# Nanobody mutations at the surface of a DUF1858 protein

The target is a bacterial DUF1858 domain-containing protein, and the sequence used here may be just one domain of it. The site is a largely helical surface, with adjoining loops, where methionine, valine and leucine side chains lie alongside a few charged ones. The binder is a nanobody (VHH).

Target sequence: MKVLDLKKSLKEIVEEHPEVLDIMKELGFNEIVKPGMINTVGRVMTIPKGALMRGIDLDKIKETFKSKGFEIKD

Starting nanobody: EVQLVESGGGLVQAGGSLRLSCAASGSIDDDDVLGWYRQAPGKQRVVVASIIDDILKIYSNSVKGRFTISRDNAKNTVYLQMNSLKPEDTAVYYCWLLTSEDEQYWGQGTQVTVSS

Predicted complex (target, then binder):
């Protein structure tokens, strides 16, 4: 079972689950998924924060991750 | 508690420019997200631009290339430079802060009206 902890930084999530990068690209997060950005801004970025910055519905993001086999932990 | 105060709104002809400012009452950390939302009459409040650190700036497609967001943490201020304004940009513009603890704060809004 893969767990997506929404309180973790994006960098931490990607280190635990590298496939998260491709899922984030699919959701429209093209800037943050670049290696230079992941190692800098990714240390303080979370998925809810990124959703708010882009005006994307967090529930839609959660549903996408659930469909990829993740359990969501808030 | 953080208070946000917008300024710089007004009436401008299409093609013109305005610069919005938003002063925060408390310290702003690099990890805080600052941004601008807008709400046109009868519409939902939508994101226009957001910034975290001085590194990542995100713009809605409708304003990309015309608007520039910036921040000055020493002055606890975020700015929105709005160029090539269109009637469709007419809205109340709200300053927005998302803290590292996921608390959201909103300004009272400043009216921007773009006449044709």
């Amino acid at each position: 079972m893969k767990v997506l902890d929404l309180k973790k930084s994006l960098k931490e999530i990607v280190e635990e689950h590298p496939e998260v990068l491709d899922i984030m690209k699919e959701l429209g997060f093209n800037e943050i998924v670049k290696p230079g950005m992941i190692n800098t801004v990714g240390r303080v970025m979370t998925i809810p924060k990124g959703a708010l910055m882009r005006g994307i519905d967090l529930d839609k993001i959660k549903e996408t991750f659930k469909s990829k086999g993740f359990e969501i932990k808030d | 508690e953080v208070q946000l105060v917008e300024s710089g709104g007004g009436l401008v002809q299409a093609g013109g420019s305005l610069r919005l400012s938003c002063a925060a009452s408390g310290s702003i950390d690099d990890d805080d997200v600052l941004g601008w939302y807008r709400q046109a009459p009868g519409k939902q409040r939508v994101v226009v631009a957001s910034i975290i650190d001085d590194i990542l700036k995100i713009y809605s497609n409708s304003v990309k290339g015309r608007f520039t967001i910036s921040r000055d943490n020493a002055k606890n201020t975020v700015y929105l430079q709005m160029n090539s304004l269109k009637p469709e940009d007419t809205a109340v513009y709200y300053c927005w802060l998302l803290t590292s603890e996921d608390e959201q704060y909103w300004g009272q809004g400043t009216q921007v009206t773009v006449s044709s």

All structures and binding effects here are computed, so however plausible, they remain unmeasured. Residues are numbered sequentially along each chain, without an antibody numbering scheme. Mutations are always in the binder. Each candidate is made from, and compared with, the best design so far, called the reference.

## CDR2 and its flanks

The first candidate changes I to L at position 52 and I to S at position 55, both in CDR2. I52 rests against target M45 and M53, and I55 against target M37 and V41. The pair is predicted to improve binding and becomes the reference. The new leucine meets target V41, while the serine only grazes its predecessor's partners. Leucine's different branching may suit this hydrophobic patch, but neither mutation is tested alone.

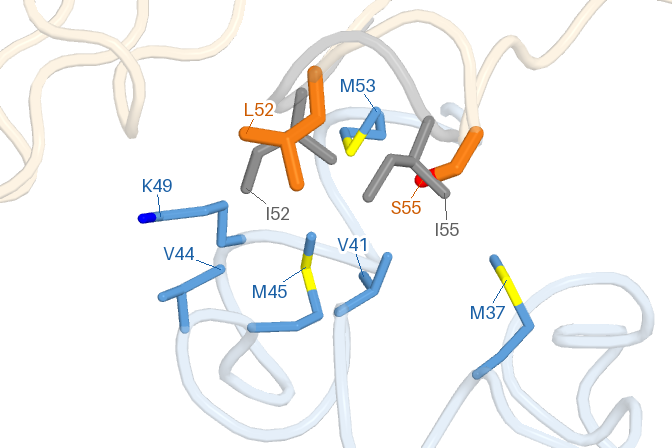
I to L at position 52 and I to S at position 55, with old side chains gray, new ones orange, and target residues, including M37, V41 and M53, blue. Here and below, any dashes link polar atoms that lie close in one sampled model; the text follows the consensus of the predictions, so the two can differ.

Next come V to Y at position 33 in CDR1 and I to E at position 58 in CDR2. V33 touches target K49 and M53, and I58 touches target M53 and R54. This candidate scores far below the reference. It has no reliable modelled pose, so contacts cannot show whether the added bulk, the new charge or both are responsible.

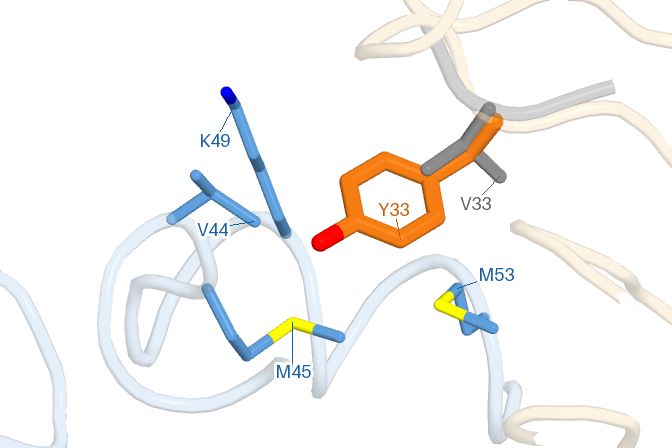
V to Y at position 33, beside target V44, M45, K49 and M53.

I to R at position 58 is paired with L to P at position 98 in CDR3. The isoleucine lies on target M53 and R54, the leucine on target K49 and L52. The mutations are predicted to impair binding severely, and the nanobody cannot be placed with confidence. Arginine may be repelled by target R54, and proline may distort the CDR3 backbone.

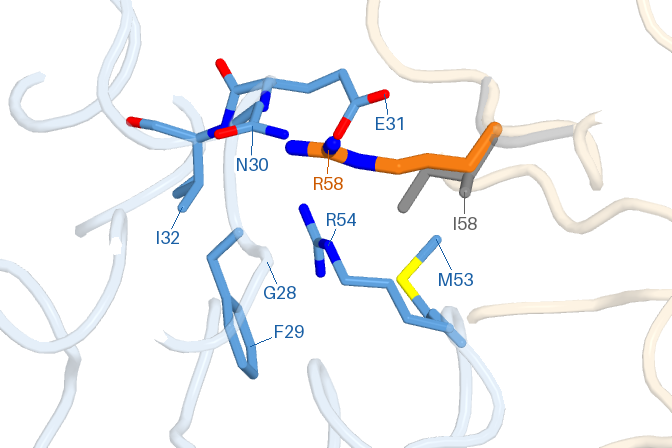
I to R at position 58, overlaid on the reference pose near target E31, M53 and R54.

The same two residues, with the same partners, now change from I to G at position 58 and L to Y at position 98. The candidate scores about level with the reference, which stays. G58 makes no lasting contact, but Y98 covers target P48, K49 and L52, and binder W106 reaches target L52. Gains on one side may offset the loss on the other.

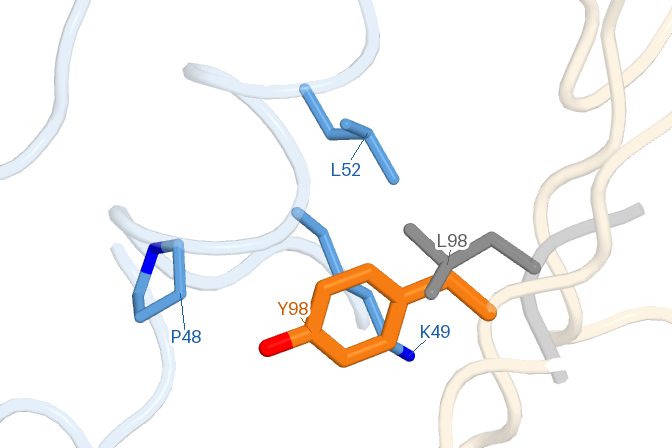
L to Y at position 98, with target P48, K49 and L52.

## The patch around target V41 and the CDR3 edge

D to H at position 53 in CDR2 comes with S to T at position 100 in CDR3. D53 has no stable partner, and S100 only brushes target K49. The candidate scores above the reference, and both mutations carry forward. H53 settles against target V41, binder L52 gains contact with target M53, and T100 has no consistent contact. Replacing an acid beside a hydrophobic patch plausibly helps, though the threonine could also contribute.

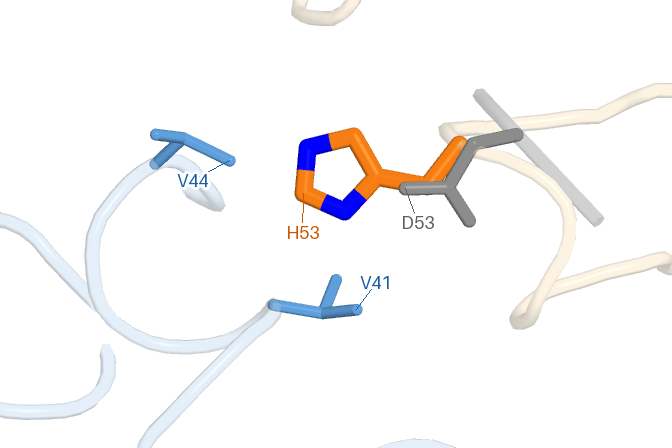
D to H at position 53, next to target V41 and V44.

Within CDR2, the next mutations are S to H at position 55 and L to W at position 56. S55 skims target M37 and V41, while L56 sits against target E31, V41 and M53. Together they are predicted to impair binding greatly. H55 finds no steady partner, W56 lies on target I32, M37 and V41, and neither W56 nor binder L52 holds target M53. The large ring may push the loop off that methionine.

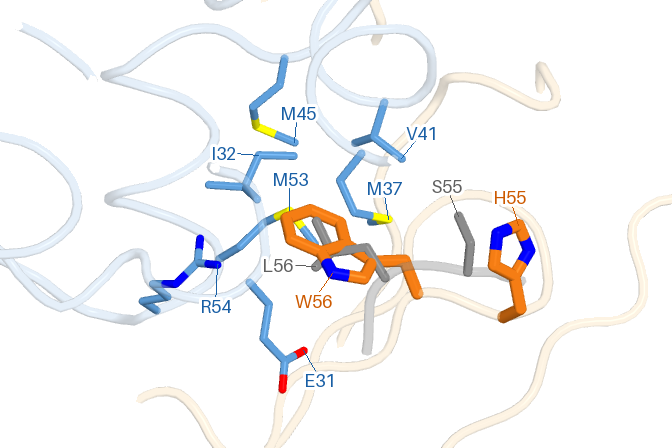
L to W at position 56 and S to H at position 55, near target I32, M37, V41 and M53.

Another CDR2 candidate carries I to V at position 51 and L to F at position 52. I51 hardly reaches target M53, whereas binder L52 nestles among target V41, V44 and M53. The result scores far below the reference. V51 remains marginal, and F52 keeps the leucine's partners and adds target M45, but binder D31 loses target V44. The ring may crowd the patch at a neighbour's expense.

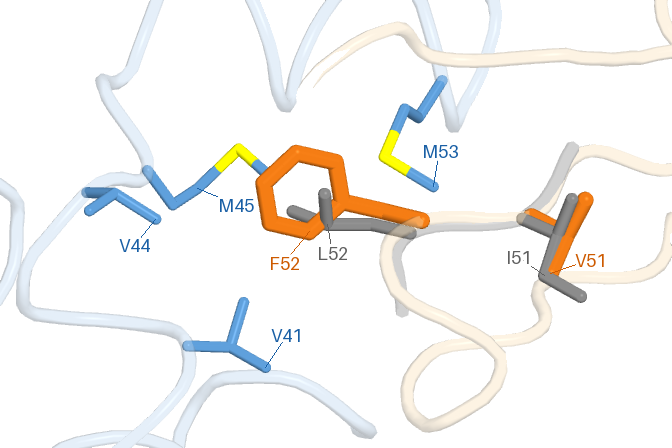
L to F at position 52 and I to V at position 51, with target V41, V44, M45 and M53.

L to A at position 52 and L to R at position 98 replace one leucine lying on target V41, V44 and M53 and another on target K49 and L52. Predicted binding is heavily impaired, and no trustworthy pose emerges. Alanine probably leaves the patch underfilled, while arginine would bring positive charge close to target K49.

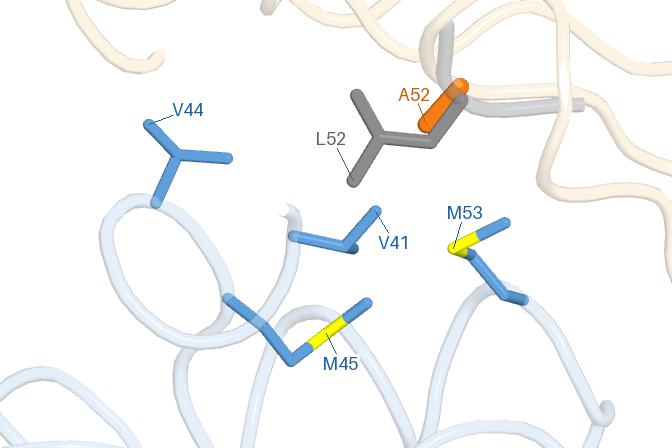
L to A at position 52, superimposed on the reference pose among target V41, V44, M45 and M53.

L to F at position 52 returns, now with Q to M at position 104 in CDR3. The leucine contacts target V41, V44 and M53, and the glutamine just grazes target L52. This combination scores far below the reference. F52 again adds target M45, M104 meets target L52, and binder V47 meets target G55, but framework Y37 loses its hydrogen bond to the target L52 backbone. Two poor results with different companions suggest that phenylalanine fits badly here.

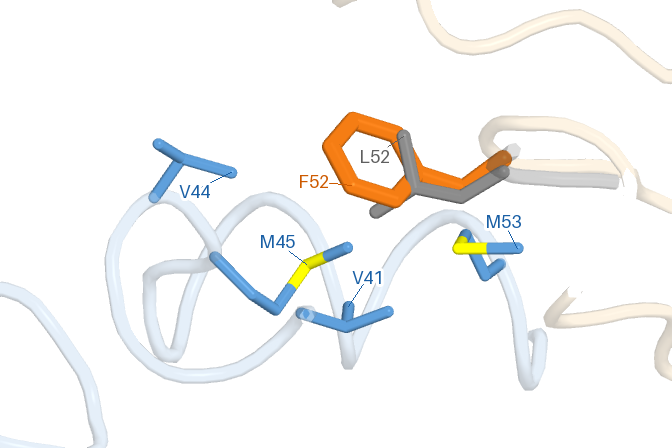
L to F at position 52, facing target V41, V44, M45 and M53.

S to D at position 55 accompanies L to Y at position 98. The serine lightly touches target M37 and V41, and the leucine leans on target K49 and L52. The pair is predicted to impair binding. Both new residues keep those contacts, and binder V47 gains target G55, so contacts do not explain the drop. An acid beside hydrophobic side chains is one possible cost.

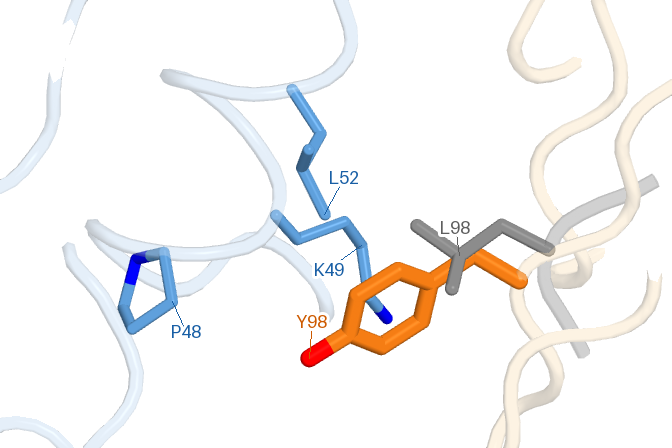
L to Y at position 98, alongside target P48, K49 and L52.

Two isomer swaps follow: I to L at position 51 and L to I at position 56. I51 is at the fringe of target M53, while L56 contacts target E31, V41 and M53. The candidate scores far below the reference. L51 stays peripheral, and I56 trades target M53 for M37. Tryptophan at position 56 also gave up that methionine, which suggests that leucine's shape matters for reaching it.

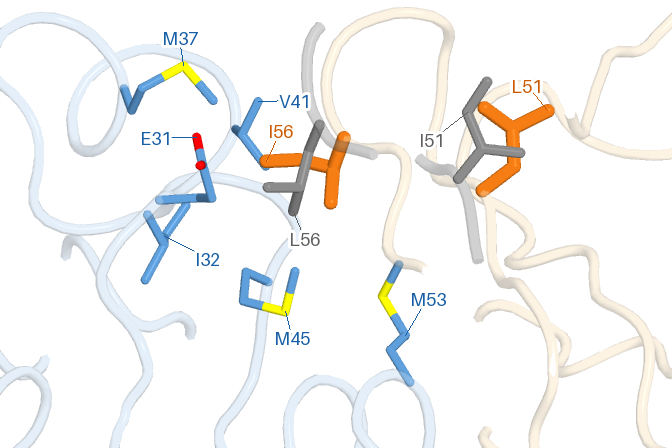
L to I at position 56 and I to L at position 51, near target E31, M37, V41 and M53.

## CDR1 and CDR2 over target V44 and M53

V to L at position 33 and I to L at position 58 alter two residues that share target M53, with V33 also touching target K49 and I58 target R54. The mutations are predicted to impair binding sharply. L33 retains only target M53, while L58 keeps both partners and adds target E31. The lost lysine contact may matter, as may the loss of branching near the backbone at either position.

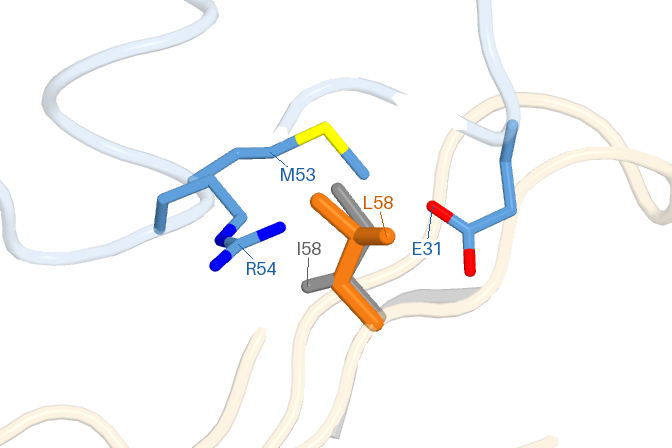
I to L at position 58, with target E31, M53 and R54.

V to Y at position 33 is now combined with H to R at position 53. The valine sits on target K49 and M53, the histidine on target V41. This candidate scores above the reference and replaces it. Y33 keeps the valine's partners, adds target M45 and hydrogen-bonds to the target T46 backbone, while R53 only skims target T40 and V44. Binder L52 gains target M45, L56 gains target I32, and D102 forms a salt bridge with target K49, although L98 leaves target L52.

Tyrosine's reach and hydroxyl offer a likely explanation, but its effect is not separated from arginine's. Its earlier poor showing may reflect the accompanying E58 or the different reference.

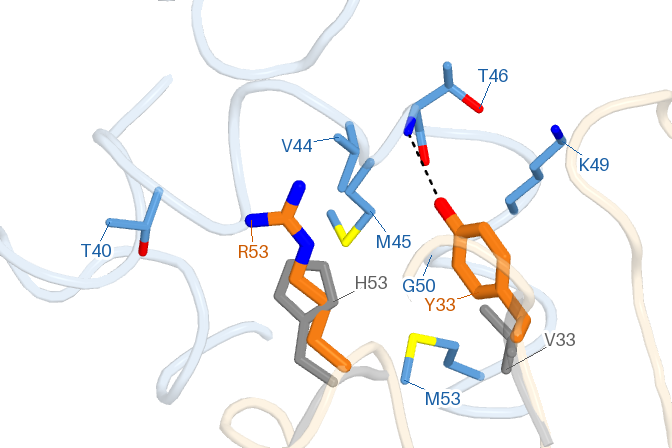
V to Y at position 33 and H to R at position 53, among target T40, V44, M45, T46, K49 and M53.

D to N at position 31 in CDR1 comes with I to V at position 51. D31 lies against target V44, and I51 scarcely meets target M53. Predicted binding is essentially unchanged, so the reference stays. Both replacements reproduce the old contacts, suggesting that the one with target V44 does not need a charge.

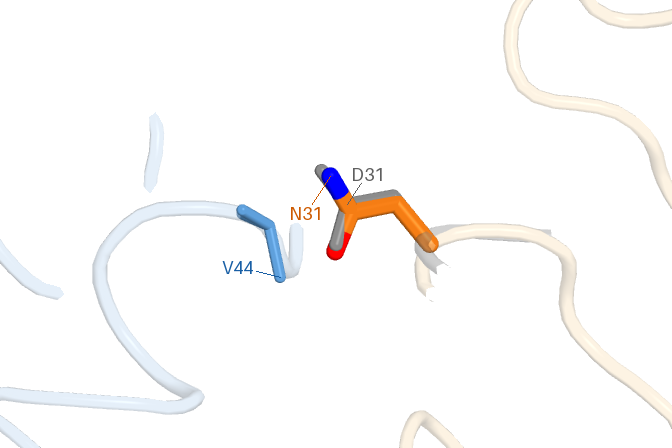
D to N at position 31, beside target V44.

## Around target K49 and M45

In CDR3, L to N at position 98 is joined by T to V at position 99. L98 presses on target K49, which T99 only brushes. The candidate scores far below the reference. N98 still meets the lysine, and V99 has no stable contact. Binder Y33 gains a hydrogen bond to the target V44 backbone, and V47 reaches target R54 and G55. However, binder L52 loses target V44 and M45, and L56 loses target E31. The nanobody appears to shift at the expense of CDR2 packing.

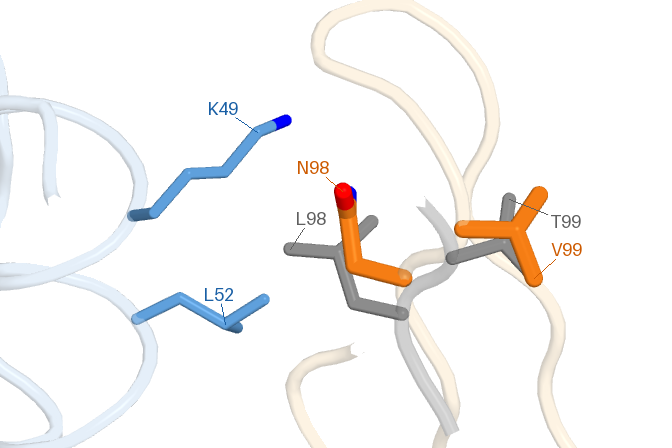
L to N at position 98 and T to V at position 99, with target K49 and L52.

The next candidate has Y to F at position 33 and L to R at position 52. Y33 contacts target M45, K49 and M53 and bonds to the target T46 backbone, while the leucine spans target V41, V44, M45 and M53. Predicted binding is greatly impaired, with no dependable pose. Phenylalanine lacks the hydrogen-bonding hydroxyl and arginine would put charge into a hydrophobic patch, so either could be responsible.

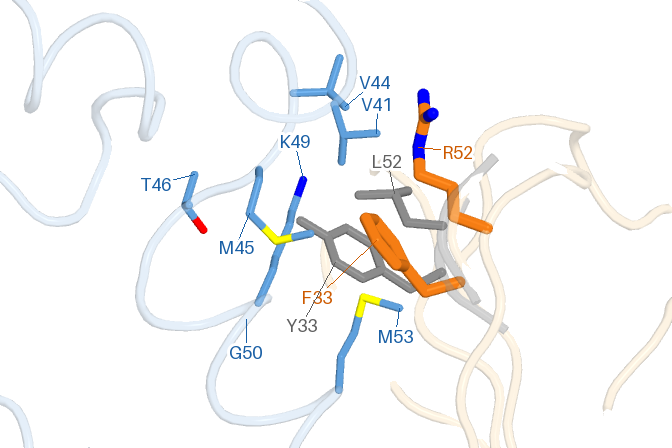
Y to F at position 33 and L to R at position 52, near target V41, M45, T46 and M53.

Y to E at position 33 and L to E at position 56 replace that same tyrosine and the leucine lying on target E31, I32, V41 and M53. The pair scores far below the reference, and its placement is uncertain. Glutamates would probably cover the methionines poorly, and E56 may be repelled by target E31.

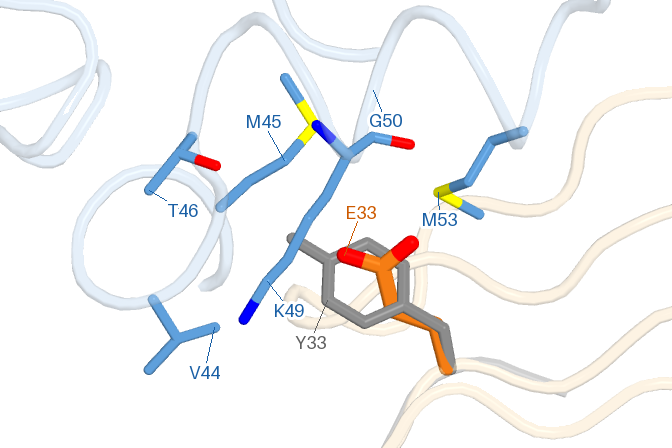
Y to E at position 33, laid over the reference pose by target M45, T46, K49 and M53.

R to N at position 53 is paired with L to D at position 98. R53 grazes target T40 and V44, and L98 rests on target K49. These mutations are predicted to impair binding strongly. N53 has no steady partner, while D98 touches target K49 and L52 and forms a salt bridge with the lysine. Binder Y33 gains a hydrogen bond to the target V44 backbone, Y37 packs against target L52, and V47 meets target R54. Yet binder Y33 and L52 both lose target M45, and the leucine also loses target V41. The new contacts apparently cannot repay that lost hydrophobic packing.

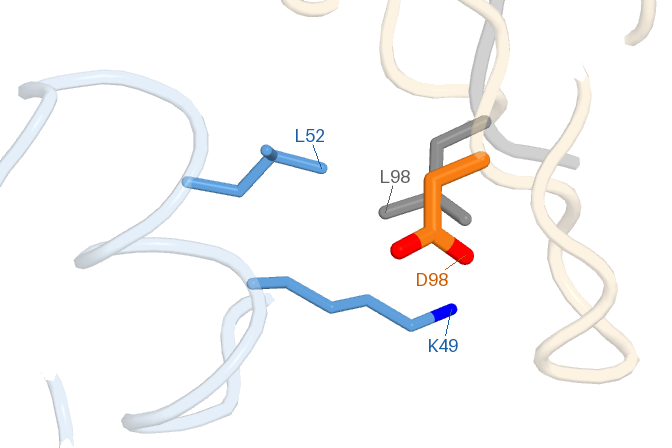
L to D at position 98, next to target K49 and L52.

## The whole interface

The best design carries V to Y at position 33, I to L at position 52, D to R at position 53 (by way of H), I to S at position 55 and S to T at position 100. It scores far above the starting nanobody, and its interface is predicted with confidence.

Final nanobody: EVQLVESGGGLVQAGGSLRLSCAASGSIDDDDYLGWYRQAPGKQRVVVASILRDSLKIYSNSVKGRFTISRDNAKNTVYLQMNSLKPEDTAVYYCWLLTTEDEQYWGQGTQVTVSS

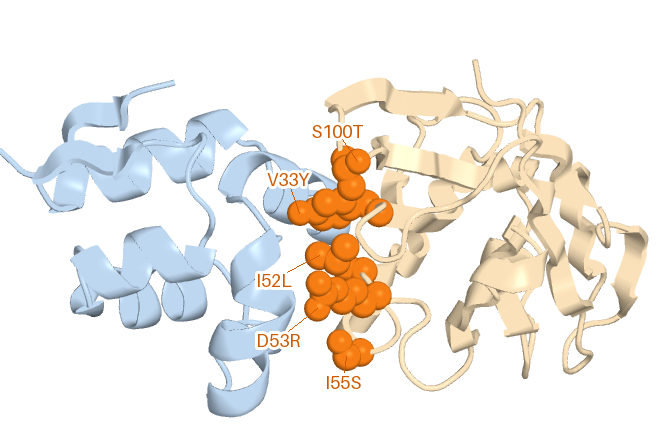
The final complex, with the target pale blue, the binder pale orange and side chains that differ from the start as orange spheres.

The predictions favor a binder that surrounds target M53 and covers the neighbouring V41, V44 and M45 with closely fitting side chains. On the binder, that means leucines at positions 52 and 56, and a tyrosine at position 33 that combines packing with a hydrogen bond to the target backbone. Binder I58 covers target M53 and R54, while L98 and D102 meet target K49 through packing and a salt bridge, respectively. Binder Y37 and S50 hydrogen-bond to the target backbone and W96 lies on target L52, though none of these three is varied.

There appears to be some latitude: N31 with V51 changes little, as does G58 with Y98 in an earlier reference. Because mutations come in pairs, individual blame remains an inference. Still, the predictions disfavor designs with phenylalanine, alanine or arginine at position 52, tryptophan, isoleucine or glutamate at position 56, a charge or leucine at position 58, and proline, asparagine or a charge at position 98. They favor preserving the fit around the target's methionines over adding contacts at the rim.